Client: How does an antibody grip a largely helical surface where greasy side chains sit among lysines and acids? The target is a C-type cytochrome from Gammaproteobacteria, possibly just one domain of it.

Target: MLFIRKLLAVGFLGLTVSGPSSAKEEQFVTLGVQFEAGRQIWLGTCASCHGYGIAGAPIPMQPKAWADRVSKPSAELYDHAINGFFGPGDTYMPPRGGNENLSDNEIQQAVDYMVALAIFYIQKEEKMQ

Starting antibody Fv: VH: DVQLQESGPSLVKPSQTLSLTCSVTGDSINPRLWSWIRKFPGNRLEYMGYVLLDGDPTYNPSLKSRISITRDTSKNQYYLDLNSVTTEDTATYYCANYAANYWGQGTLVTVSA VL: DIVLTQSPATLSVTPGNSVSLSCRASQSVENYLHWYQQKSHESPRLLIKYVSTLESGIPSRFSGSGSGTDFTLSINSVETEDFGMYFCQQRDRTPRTFGGGTKLEIK

Consultant: It has to cover the nonpolar patches while leaving buried polar groups with partners. The structures and outcomes I describe are computed predictions, plausible but never measured. Numbering runs sequentially along each chain; HC and LC mark the antibody's heavy and light chains, and unmarked residues belong to the target.

Client: Does the first candidate, LC R93G, bind the target better?

Consultant: No, it is predicted to bind worse. Arginine and glycine both only graze Gln129 from this CDR-L3 position, so local contacts explain little. Glycine may loosen the loop. We keep the starting design.

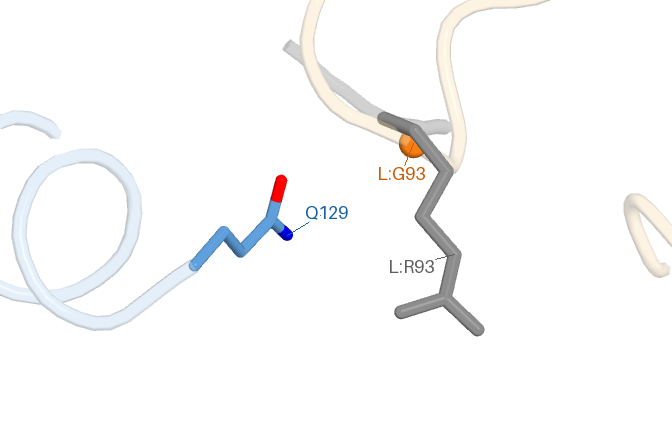
LC R93G near Gln129, with the old side chain gray, the new one orange and target residues blue. In every panel, a dashed line is a polar contact in that particular model; the text counts only contacts that most of the models share.

Client: Does HC T58R/LC T94N compromise recognition?

Consultant: No, predicted recognition is about the same. In CDR-H2, HC Thr58 hardly reaches the target, whereas arginine forms a salt bridge with Glu126. In CDR-L3, LC Asn94 hydrogen-bonds to Glu126 too, but gives up the threonine's bonds to Gln129. Gains and losses may cancel, and neither mutation is kept.

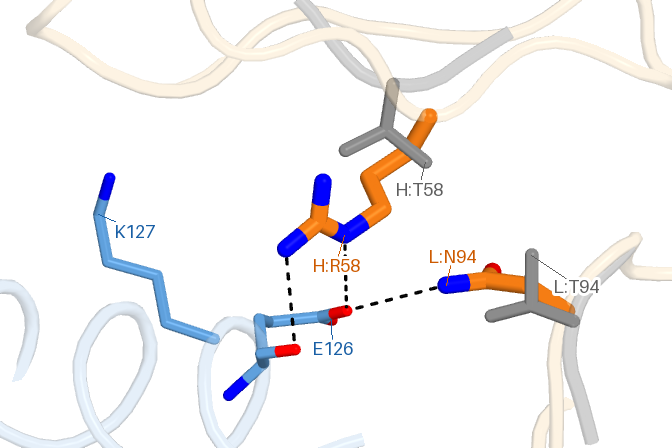
HC T58R/LC T94N by Glu126 and Lys127, with the old binder laid onto the new pose.

Client: What does HC P31V/LC T94V do to affinity?

Consultant: It raises predicted affinity. HC Val31, in CDR-H1, rests against Phe35, Asp112, Val115 and Ala116, as proline does. LC Val94 loses threonine's side-chain hydrogen bond to Gln129 but retains the backbone one, and now packs against Glu126 and Gln129. Their side-chain carbons plausibly suit a nonpolar neighbor, though I cannot credit either mutation alone. The pair becomes the best design so far.

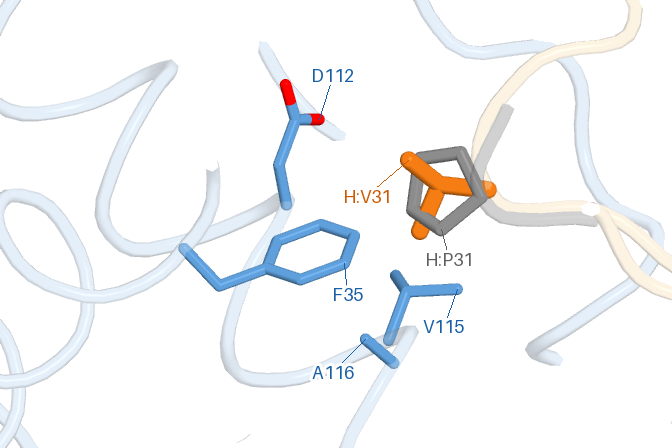
HC P31V beside Phe35, Asp112, Val115 and Ala116.

Client: Would HC V31L/LC D92M weaken the antibody's hold?

Consultant: Unlikely; the modelled hold stays much the same. HC Leu31 still touches Phe35 and Asp112 but leaves Val115 and Ala116. In CDR-L3, LC Met92 trades aspartate's salt bridge with Lys64 and backbone bond to Gln129 for packing against Gln129. New HC contacts with Ile119 and Gln123 may compensate. Neither mutation carries forward.

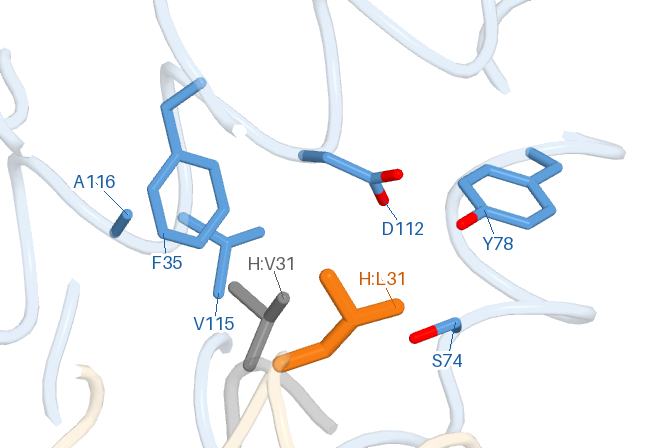
HC V31L with Phe35, Asp112, Val115 and Ala116.

Client: Give me a call on LC Y32F/Y50I: keep, cut or indifferent?

Consultant: Cut; predicted binding worsens. LC Phe32, in CDR-L1, lies against Lys64 just as tyrosine does, but LC Ile50, in CDR-L2, loses the ring's contact with Asp68. The salt bridge from LC Asp92 to Lys64 also disappears. This charged edge may prefer tyrosines to purely nonpolar side chains.

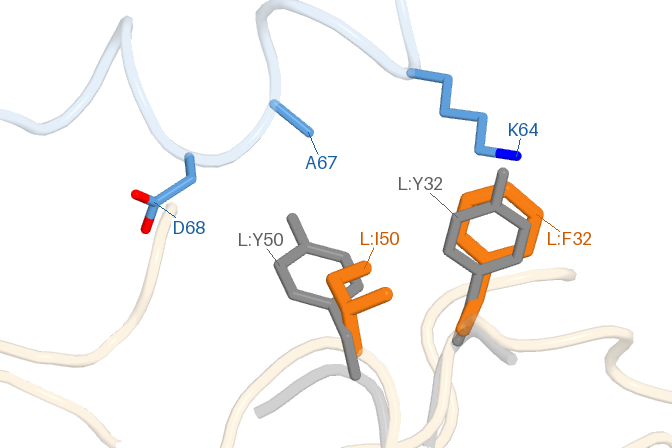
LC Y32F/Y50I facing Lys64, Ala67 and Asp68.

Client: Does HC Y98F improve or worsen binding?

Consultant: It worsens it sharply in the prediction. HC Tyr98, in CDR-H3, sets its ring against Val70 and Ile122 and hydrogen-bonds to Glu126. With phenylalanine, the model cannot place the antibody reliably. Only the hydroxyl is removed, which suggests that its bond to Glu126 is an anchor. Tyrosine stays.

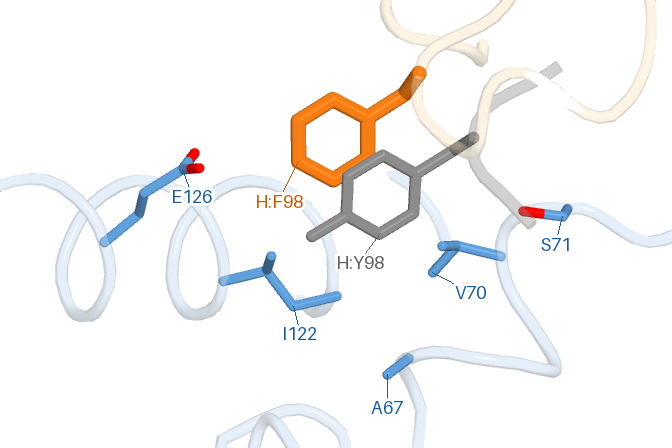
HC Y98F among Val70, Ile122 and Glu126.

Client: Does HC L52E/LC Y50K make it bind better?

Consultant: No, it is expected to bind far worse. HC Leu52, in CDR-H2, covers Ile119 and Gln123, while LC Tyr50 leans on Asp68. No trustworthy arrangement emerges, so I cannot say whether the lysine pairs with Asp68. A carboxylate beside greasy Ile119 could be costly, but either mutation may be responsible. Both are dropped.

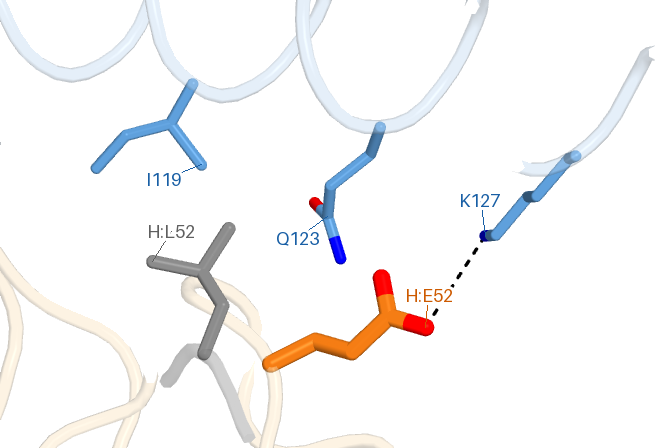
HC L52E near Ile119, Gln123 and Lys127.

Client: Is recognition compromised by HC L53F/LC V94S?

Consultant: Yes, severely, according to the model. HC Leu53, in CDR-H2, only brushes Gln34 in the best design so far, while LC Val94 packs against Glu126 and Gln129. Serine would offer less packing surface, and phenylalanine needs more room. The mutant's position on the target is too uncertain to test either explanation, and we discard it.

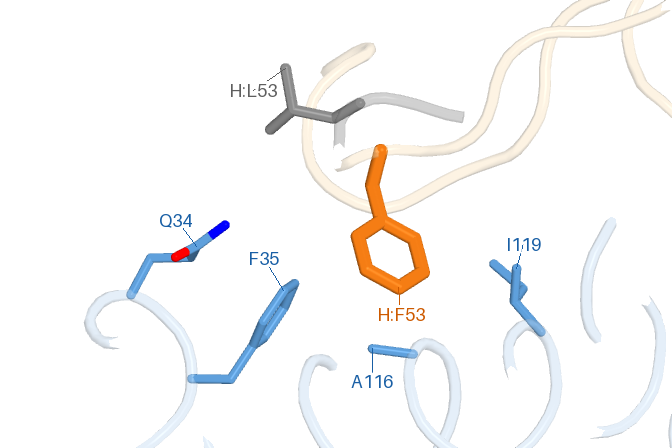
HC L53F with Gln34, Phe35, Ala116 and Ile119.

Client: How does affinity respond to HC R32G/LC D92Y?

Consultant: Computed affinity falls. HC Arg32, in CDR-H1, hydrogen-bonds to Ser74 and the backbone of Val70 and Lys72; glycine loses all of that and just skims Ile119. LC Tyr92 packs against Gln129 but cannot replace the salt bridge to Lys64, and HC Tyr98 loses its bond to Glu126. Since methionine at LC position 92 is tolerated in another pair, I suspect mainly the missing arginine. We keep neither.

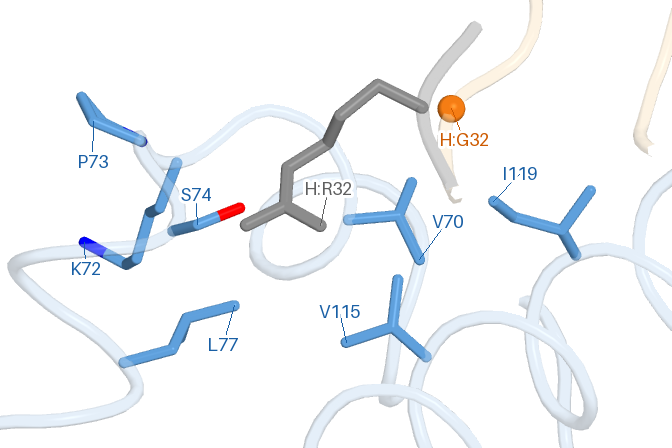
HC R32G near Val70, Lys72, Ser74 and Ile119.

Client: Would HC D56T/LC Y50H loosen the hold?

Consultant: Yes, the predicted hold is much weaker. HC Asp56, in CDR-H2, makes a salt bridge with Lys127 and a backbone hydrogen bond to Gln123. Threonine lacks that charge, and histidine offers Asp68 a smaller ring than LC Tyr50 does. Both could matter, but there is no dependable model of the complex to inspect. The pair is dropped.

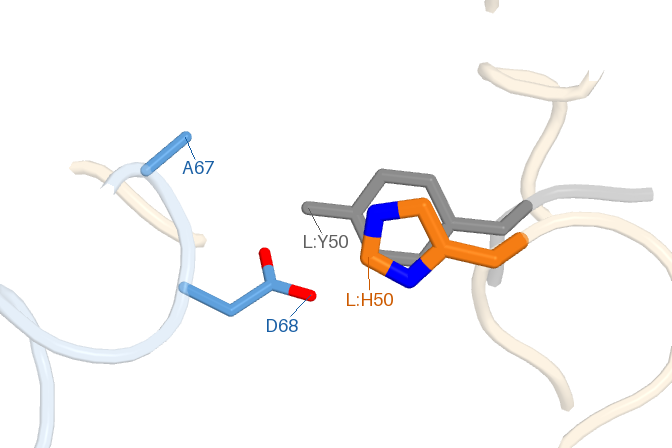
LC Y50H beside Ala67 and Asp68.

Client: What is your call on LC Y50F alone?

Consultant: Cut; modelled binding worsens. Phenylalanine packs against Asp68 just as tyrosine does, so the contacts do not account for the drop. My inference is that a hydroxyl, able to hydrogen-bond, makes the ring a better neighbor for a carboxylate.

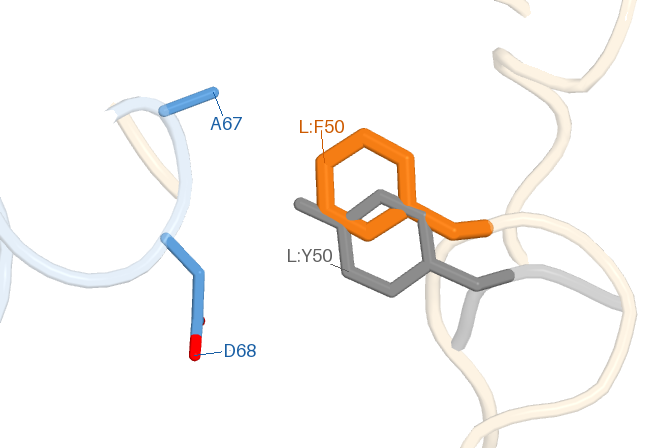
LC Y50F next to Ala67 and Asp68.

Client: Can you tell me whether HC G55D/D56Y helps or hurts?

Consultant: It hurts predicted binding. HC Gly55 sits just within reach of Gln123, and aspartate there finds no stable partner. HC Tyr56 retains the backbone bond to Gln123 and packs against Gln123 and Lys127, but the salt bridge is gone. Moving the charge one position along apparently fails to replace it, and losing glycine may also strain CDR-H2. Neither stays.

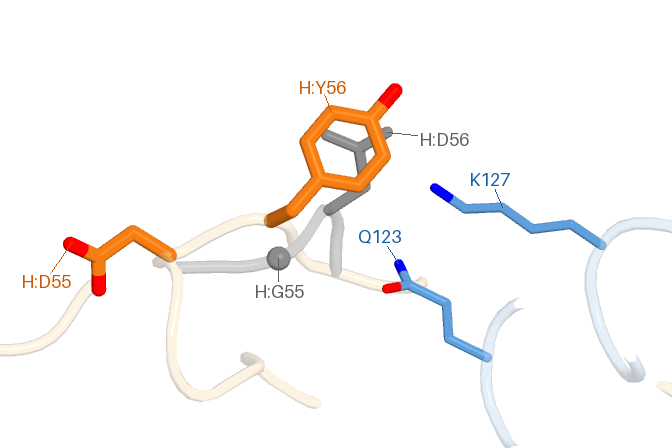
HC G55D/D56Y by Gln123 and Lys127.

Client: Does HC T58L give better binding?

Consultant: Yes, predicted binding goes up. Threonine scarcely meets Gln123 and Glu126, whereas leucine packs against Glu126 and Lys127. Those residues have hydrocarbon stretches beneath their charged tips, which leucine probably covers. The gain comes despite LC Asp92 losing its backbone bond to Gln129. This is now the best design so far.

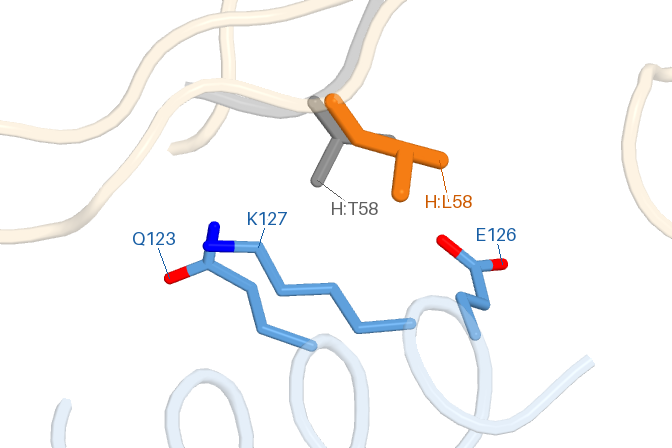
HC T58L with Gln123, Glu126 and Lys127.

Client: Does HC L52A/L53F compromise recognition?

Consultant: No, recognition is expected to improve. Shrinking HC Leu52 to alanine surrenders most of its contact with Ile119 and Gln123. But where HC Leu53 has no lasting contact, phenylalanine nestles against Phe35, Ala116 and Ile119, a nonpolar patch well suited to a ring. HC Pro57 also gains a backbone bond to Lys127. The same phenylalanine fares badly with LC V94S, so either alanine makes room for it or serine causes that earlier loss. Both mutations join the best design so far.

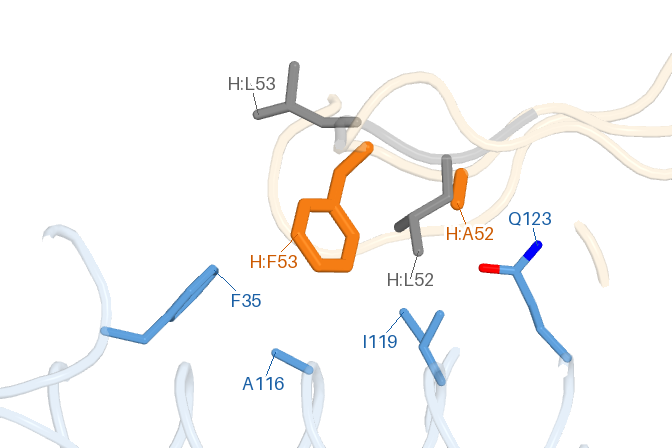
HC L52A/L53F against Phe35, Ala116, Ile119 and Gln123.

Client: What happens to affinity with HC R32L/N97H?

Consultant: Predicted affinity drops steeply. HC Leu32 touches Val70 but cannot make arginine's hydrogen bonds. In CDR-H3, HC His97 packs against Ser71 and bonds to its backbone, where asparagine hardly makes contact. Meanwhile, HC Val31 slips off Val115 and Ala116, and LC Tyr50 loses a hydrogen bond to Asp68. Both candidates lacking HC Arg32 do worse, which points to that residue without isolating it. Neither mutation is kept.

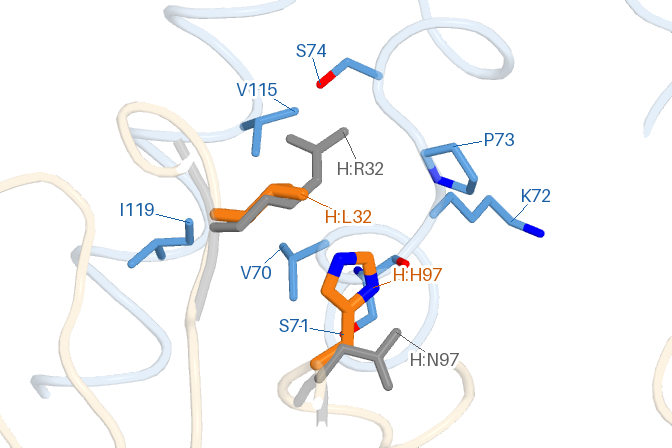
HC R32L/N97H near Val70, Ser71, Lys72 and Ser74.

Client: Which design comes out best overall?

Consultant: The one carrying HC P31V/L52A/L53F/T58L and LC T94V. It is predicted to bind far better than the start, and its interface is modelled with confidence.

Final design: VH: DVQLQESGPSLVKPSQTLSLTCSVTGDSINVRLWSWIRKFPGNRLEYMGYVAFDGDPLYNPSLKSRISITRDTSKNQYYLDLNSVTTEDTATYYCANYAANYWGQGTLVTVSA VL: DIVLTQSPATLSVTPGNSVSLSCRASQSVENYLHWYQQKSHESPRLLIKYVSTLESGIPSRFSGSGSGTDFTLSINSVETEDFGMYFCQQRDRVPRTFGGGTKLEIK

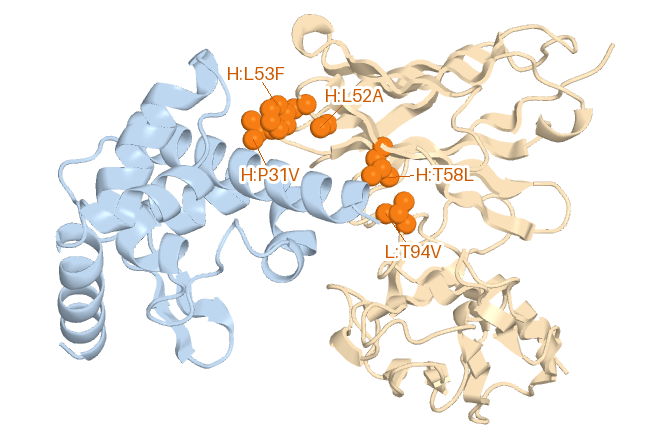
The whole final complex, with the target pale blue, the binder pale orange and side chains that differ from the start as orange spheres.

Client: So what does this target want from a binder?

Consultant: The predictions favor nonpolar packing framed by specific polar bonds. The patch of Phe35, Val115, Ala116 and Ile119 suits valine at HC position 31 and phenylalanine at HC 53, with a small neighbor at HC 52. The flanks of Glu126, Lys127 and Gln129 suit aliphatic side chains, namely HC Leu58 and LC Val94.

The best-supported polar features are the hydroxyls of HC Tyr98, which bonds to Glu126, and LC Tyr50, which bonds to Asp68 in the final design. Evidence from paired mutations also favors HC Arg32 for the backbone of Val70 and Lys72, and HC Asp56 for Lys127.

The predictions argue against stripping those hydroxyls or placing glycine at LC 93, and less directly against removing those two charges or putting an acid beside Ile119. An added salt bridge is no guarantee of gain: at HC 58, leucine improves predicted binding, while the pair containing arginine only breaks even.